Side-chain edits in a minibinder against a diguanylate cyclase

A tyrosine, sitting next to a proline in a surface loop, marked the site on this target, a diguanylate cyclase from Pseudomonadota. The binder was a minibinder of 70 residues. All structures and binding outcomes here were estimated by computation, and none was measured.

The target sequence was MQGDWPAAEASVRRMIEVALLAEHEQVARTGHMLASGILDAQGRSREARSCRLERLSLEDPLTGLPNRRHFERELASLLRPGQQLAEPLSIALIDVDRFKEINDLHSHVLGDRVLKALAGLIGTQVRQGGLPARLGGDEFVVLFRRAGVGVAAAACERLKAAVSRYPWHELVPGMAVTVSIGLAESTAGDTIESLLRRSDDDMYRAKASRG

The starting binder was GMTLKELAKAIVEDQKGTDFKLTEEELEEKIREFVKTKPTRLALHEFMIENMIGMDMLDPMAEYIKEELQ

The predicted pose of the binder on its target:
């Protein structure tokens, strides 16, 4: 009777794998809940807790955006050898300028509010056709599935404008928050690593030019 | 400026290509209740983010609120 676990777990894990490949985050979360329930019914509480933690593995807990794992899986799917890219893709790497100063001078709580506000601005600016994610710390990324670097750059200029218009001074008098953005358009043979490296190099140049 | 109905219609049209959808009636009611709070600029930004209203609607929303509150 307890001998059903390997088959039941395998079935639910297959469901989760298919959902992740098909970008059905809600189905993947449902699969993790079902696996947790099966484990609880069998008295396997440690494993059930592990499945509940896997459900949270697709989202950043502070901002609710997709996390690094989700971003990398989606990008890997688009860059897979043998896949045809009908249209170019681009990524934008986004970093909060002087974020350490915000935390050091004002508090970790204020830093978290800045990250939440930025996540909201990114989400509203790319809600159609883009996949936003938080990579960790003060770094964010947007995957533009059907956009060359020119279209991605225009979206990023709108985002910078939205960030500059956000009333930061209502959080702390005199505060202004800006972001640095690095862009990269896909080319044949790109990996996740090469594309991220080119976007990071582009961001570094943007930061260096500000002096 | 825009009436509440016109504003809600413009926002709904802006949302048609997204997963996030409000009916015009739901949006009208949310905006009506929001204006009653006499919102700050920060509150407006937070309201727009919470309701997935594109930032292109910031100026129309601000103008509407200003006109309603005199």
């Amino acid at each position: 009777m307890q001998g059903d676990w390997p088959a039941a777990e395998a079935s639910v894990r297959r469901m989760i794998e298919v959902a992740l490949l098909a970008e059905h985050e809600q189905v993947a979360r449902t699969g993790h809940m079902l696996a947790s329930g099966i484990l609880d019914a069998q008295g396997r509480s440690r494993e059930a807790r592990s499945c509940r933690l896997e459900r949270l593995s697709l989202e950043d807990p502070l901002t609710g955006l997709p996390n690094r794992r989700h971003f990398e899986r989606e990008l890997a799917s688009l860059l897979r050898p043998g896949q045809q890219l009908a249209e170019p893709l681009s990524i934008a790497l986004i970093d909060v300028d002087r974020f350490k100063e915000i935390n050091d001078l004002h508090s970790h709580v204020l830093g978290d509010r800045v990250l939440k506000a930025l996540a909201g601005l990114i989400g509203t600016q790319v809600r159609q056709g883009g996949l936003p994610a938080r990579l960790g710390g003060d770094e964010f990324v947007v995957l533009f599935r059907r956009a060359g670097v020119g279209v991605a750059a225009a979206a990023c200029e709108r985002l910078k404008a939205a960030v500059s218009r956000y009333p930061w001074h209502e959080l702390v008098p005199g505060m202004a928050v800006t972001v640095s953005i690095g862009l990269a358009e896909s080319t044949a043979g790109d990996t996740i690593e090469s594309l991220l490296r080119r976007s990071d190099d582009d961001m570094y140049r943007a930061k260096a030019s500000r002096g | 400026g825009m009436t509440l109905k016109e504003l809600a219609k413009a926002i709904v049209e802006d949302q048609k290509g997204t997963d996030f959808k409000l009916t015009e009636e739901e949006l009208e009611e949310k905006i009506r209740e929001f204006v009653k709070t006499k919102p700050t600029r920060l509150a407006l930004h937070e309201f727009m983010i919470e309701n997935m209203i594109g930032m292109d609607m910031l100026d129309p929303m601000a103008e509407y609120i200003k006109e309603e509150l005199q």

That tyrosine and proline were the target's Y166 and P167. The binder's third helix lay against them and against G120 and L121, its fourth helix reached A162 and R165, and its first reached R127. Salt bridges joined binder D14 to target R127 and binder D59 to target R165. Each design was made from the running best, initially the starting binder. Throughout, edited residues belong to the binder, and the residues they touch belong to the target.

The first design combined E46→L and I49→E in the third helix, where E46 had grazed Y166 and I49 had rested on G120 and L121. The pair left the binder a much weaker predicted binder, with no reliable placement. A charge on that nonpolar patch was a plausible cause, though the edits were not separated.

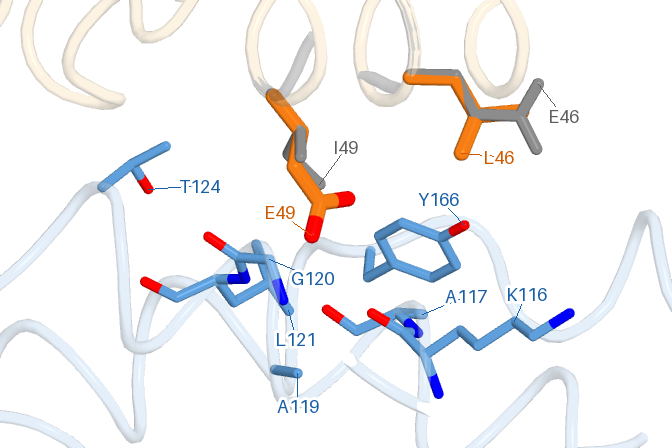
I49→E and E46→L are overlaid on the earlier pose near target G120, L121 and Y166, with old side chains gray, new ones orange and target residues blue. Here and below, any dashes link polar atoms that lie close in one sampled model; the discussion ignores those that don't recur across predictions.

Next came D14→S, G17→R and R41→Q. D14 had paired with R127, G17 had brushed Q128, and R41 had leaned on P167. Carrying these, the binder formed a modelled interaction that roughly matched the running best. Q41 kept P167 and binder L42 gained L171, but the salt bridge went, as did some packing around R127. Gains and losses may have cancelled, and the edits were not kept.

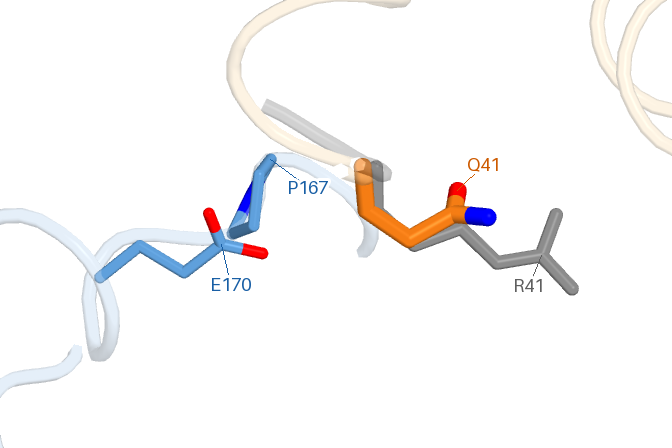
R41→Q is shown with target P167 and E170.

Another design made L42→N, H45→E and I53→K. L42 had nestled against Y166, P167 and E170, with a backbone hydrogen bond to E170; H45 had covered Y166 and P167; I53 had skimmed T124. Predicted affinity fell sharply, and no convincing complex emerged. Polar groups probably suited the tyrosine and proline rings poorly.

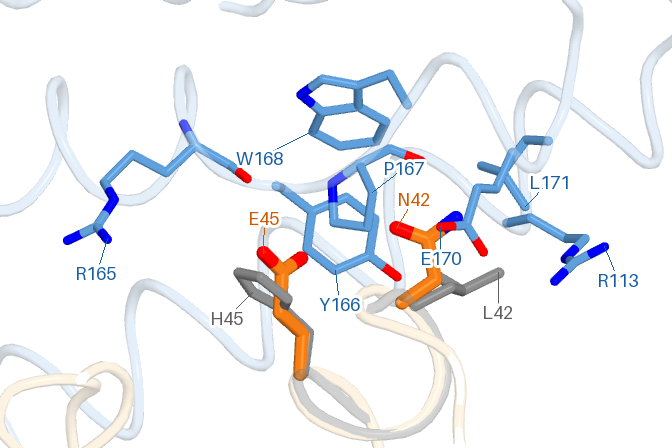
L42→N and H45→E are overlaid on the earlier pose near target Y166, P167 and E170.

M55→R changed a fourth-helix methionine that had lain among L121, Q125 and A162. This edit alone left the binder far weaker in prediction, without a settled pose. Arginine likely paid to bury its charge in a largely nonpolar spot.

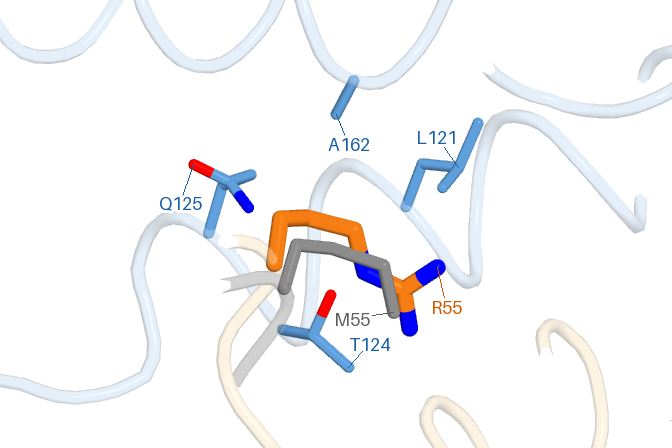
M55→R is shown with target L121, Q125 and A162.

L42→N was then tried by itself, at the leucine against Y166, P167 and E170. Carrying it, the binder formed a computed interaction far weaker than that of the running best, and could not be placed reliably. Asparagine is close to leucine in size, so polarity was the likely problem.

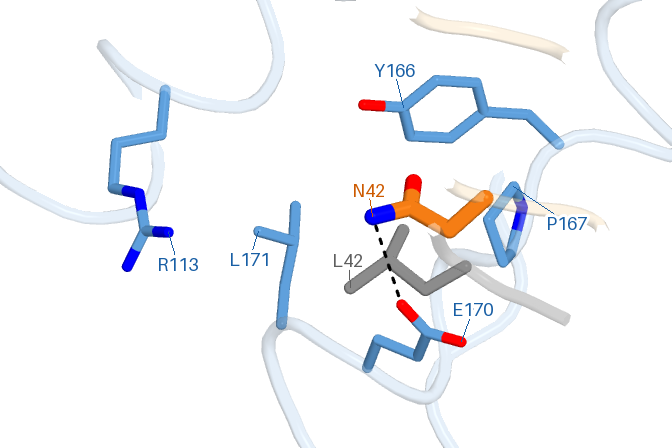
L42→N is shown with target Y166, P167 and E170.

L42→Q and M55→Q put amides at both the Y166 contact and the L121 contact. Expected affinity dropped steeply, again with no dependable pose. Even uncharged polar groups seemed a poor substitute, though either edit could have been responsible.

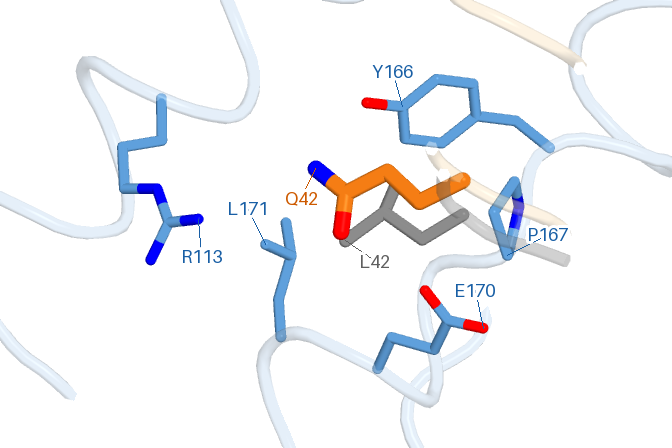
L42→Q is shown with target Y166, P167 and E170.

I49→Y, M55→G and L58→I altered both residues lying on L121 and a leucine that had touched R165. They left a much poorer predicted binder, its position unresolved. Tyrosine may have crowded G120, while glycine removed a side chain and tends to loosen helices.

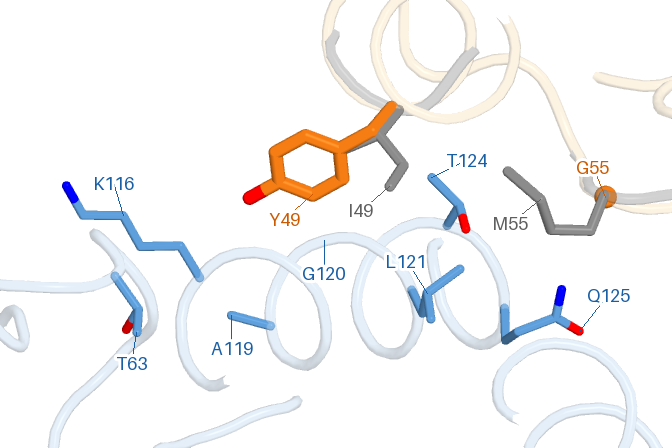
I49→Y and M55→G are overlaid on the earlier pose near target G120, L121 and Q125.

L42→E came with M52→K, replacing the leucine beside Y166 and a loop methionine that had rested on T124 and R127. The modelled interaction was far weaker than that of the running best, with no trustworthy pose. Each new charge could have met a like one, E42 near target E170 and K52 near target R127.

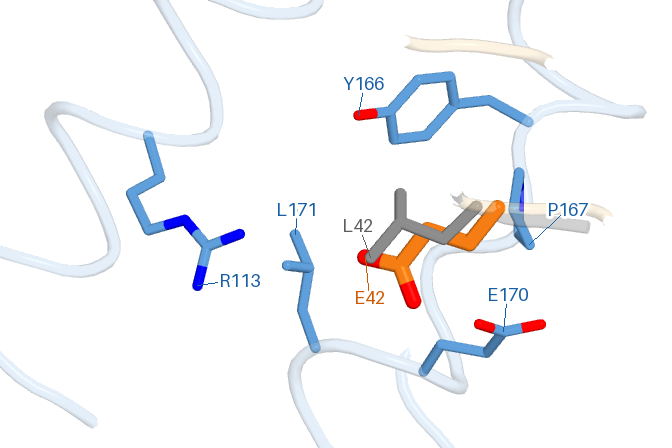
L42→E is overlaid on the earlier pose near target Y166, P167 and E170.

R41→K and M55→F changed the arginine on P167 and the methionine among L121, Q125 and A162. Predicted affinity increased, and this became the running best. K41 only brushed P167 and E170, while F55 settled against A161, A162 and R165. A flat ring may have covered the small alanines well, although neither edit was tested alone.

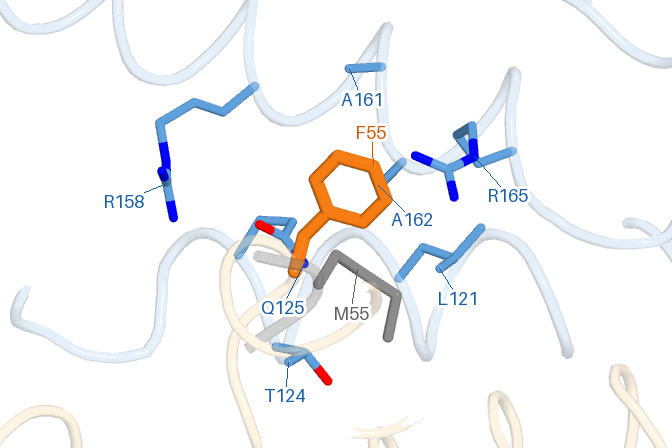
M55→F is shown with target A161, A162 and R165.

D14→W, H45→E and F55→E followed. D14 had held R127 and made a backbone hydrogen bond to Q128, H45 had covered Y166 and P167, and F55 had lain over the alanines. The result was a far weaker predicted binder that found no clear pose. Losing a salt bridge while charging two packing positions offered several possible causes.

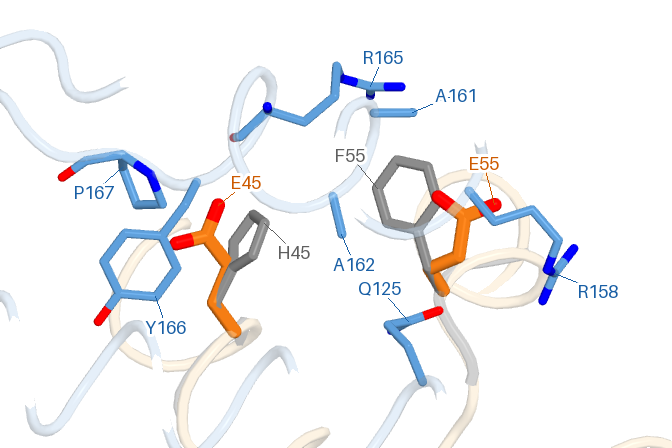
F55→E and H45→E are overlaid on the earlier pose near target A162, Y166 and P167.

E46→Q removed the charge from a residue that had only grazed Y166. With it, the binder's computed interaction was about level with the running best, which stayed in place. Q46 grazed Y166 too, and binder T18 and M52 lost contacts with R127. The charge here apparently mattered little.

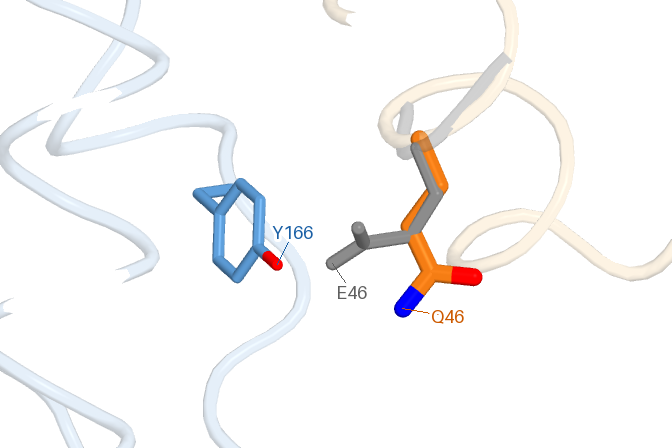
E46→Q is shown with target Y166.

H45→W enlarged the ring on Y166 and P167. Predicted affinity rose, making this the running best. W45 kept those partners and also reached L121, A162 and R165. Binder F55 traded A161 and R165 for L121 and T124, and L58 eased off R165. The broad indole probably helped by spanning the surface between the target's loop and helices.

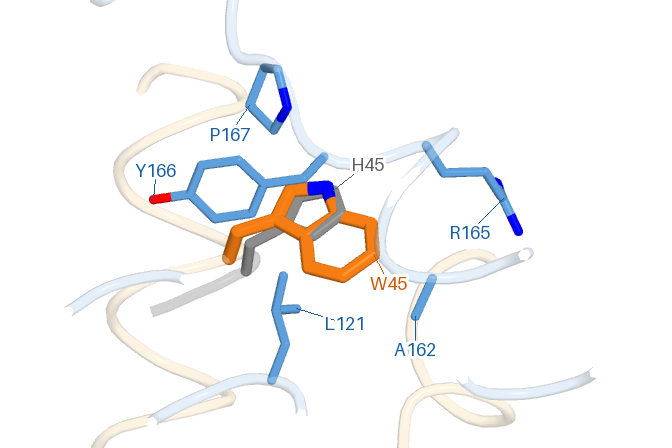
H45→W is shown with target L121, A162, R165, Y166 and P167.

D14→N and I49→V changed the aspartate holding R127 and Q128 and the isoleucine on G120 and L121. These left the binder much weaker in the model. N14 lost the salt bridge, and V49 no longer reached L121. Since an earlier design had tolerated serine at 14, the shorter valine was suspect, but it was not isolated.

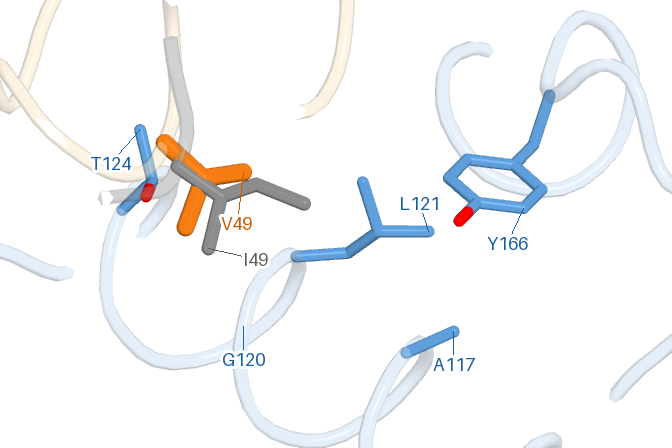
I49→V is shown with target G120 and L121.

W45→R replaced the tryptophan stretching from L121 to P167. Carrying it, the binder formed a predicted interaction far weaker than that of the running best, with no credible placement. A flexible, charged chain presumably could not stand in for the ring, particularly beside the positive R165.

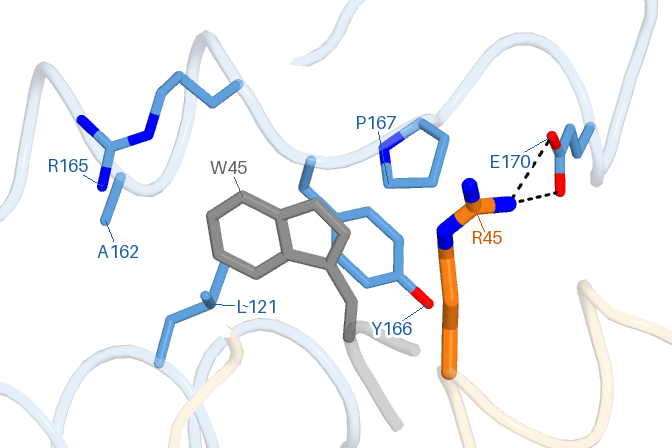
W45→R is shown with target L121, R165, Y166 and P167.

L42→H returned to the leucine against Y166, P167 and E170. Computed affinity decreased greatly. H42 kept those neighbours and hydrogen-bonded to Y166, but the backbone bond to E170 disappeared. As with asparagine, a polar side chain seemed to cost more than it returned.

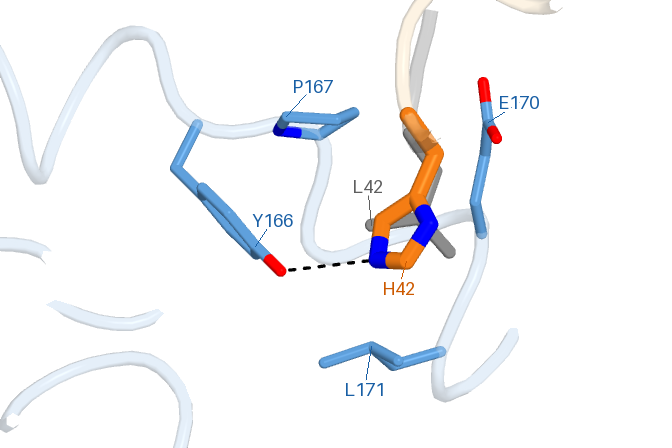
L42→H is shown with target Y166, P167 and E170.

K41→A and L42→M changed the lysine skimming P167 and E170 and the same leucine. They left an about equally good predicted binder, and were not carried forward. A41 touched P167, while M42 kept the leucine's contacts, backbone bond included, and added L171; binder I49 lost L121. Methionine likely served because it too is nonpolar.

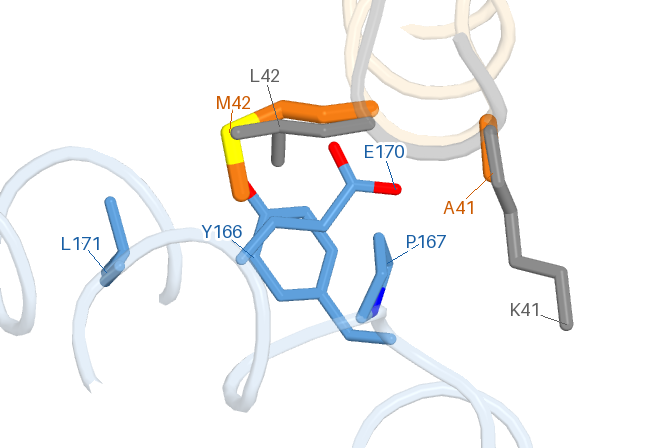
L42→M and K41→A are shown with target Y166, P167, E170 and L171.

Q15→N, M52→Q and L58→V came together. Q15 had made no lasting contact, M52 had rested on T124 and R127, and L58 had just brushed R165. The modelled interaction was stronger, and this became the running best. N15 hydrogen-bonded to R127, Q52 made a backbone hydrogen bond to it, and V58 stayed marginal, while binder F55 gained Q125. Polar bonding around R127 may explain the gain, though no edit could be credited alone.

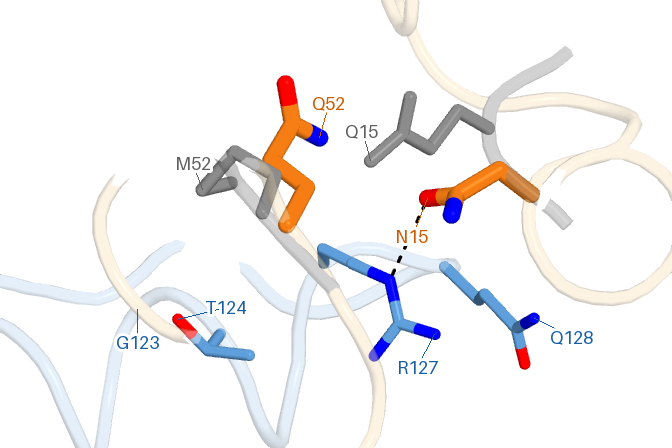
M52→Q and Q15→N are shown with target T124, R127 and Q128.

K41→R, W45→H and F55→M restored three starting residues, replacing the lysine on P167 and the two rings sharing L121 and A162. Predicted affinity fell a long way. R41 kept P167, H45 reached only Y166 and P167, and M55 lost T124 despite gaining a backbone hydrogen bond to Q125. The loss of aromatic coverage was the likely reason.

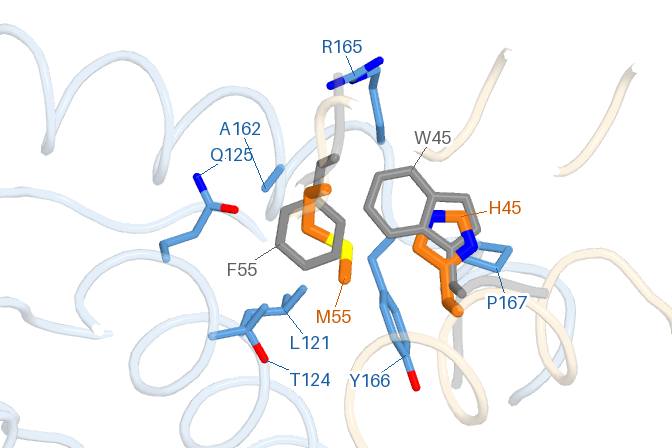
F55→M and W45→H are shown with target L121, A162, Y166 and P167.

The best design overall therefore carried Q15→N, R41→K, H45→W, M52→Q, M55→F and L58→V. It was predicted to bind far better than the start, through a confidently modelled interface.

Its sequence was GMTLKELAKAIVEDNKGTDFKLTEEELEEKIREFVKTKPTKLALWEFMIENQIGFDMVDPMAEYIKEELQ

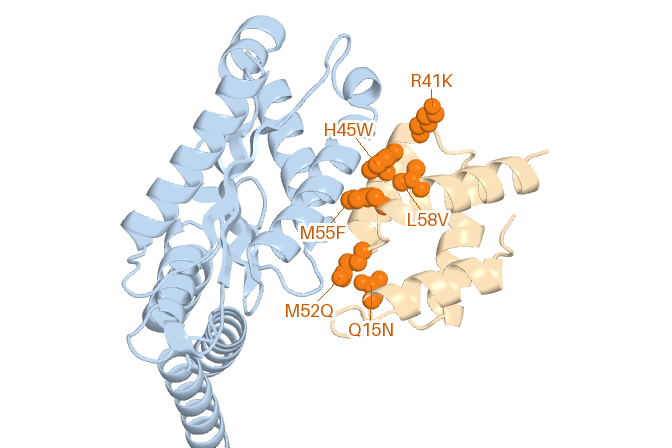
The final complex is shown with the target pale blue, the binder pale orange and the changed side chains as orange spheres.

The predictions favored a nonpolar core at binder positions 42, 45, 49 and 55: leucine or methionine at 42 against target Y166 and P167, tryptophan at 45 reaching across to L121, isoleucine at 49 over G120, and phenylalanine at 55 against L121 and A162. At the rim they favored polar partners, with binder D14, N15 and Q52 around target R127, and D59, which was never varied, opposite R165. Positions 41 and 46 looked forgiving. What they disfavored was charge anywhere in that core, polar side chains at 42, and, on the evidence of combined edits, shrinking the side chains at 45, 49 or 55.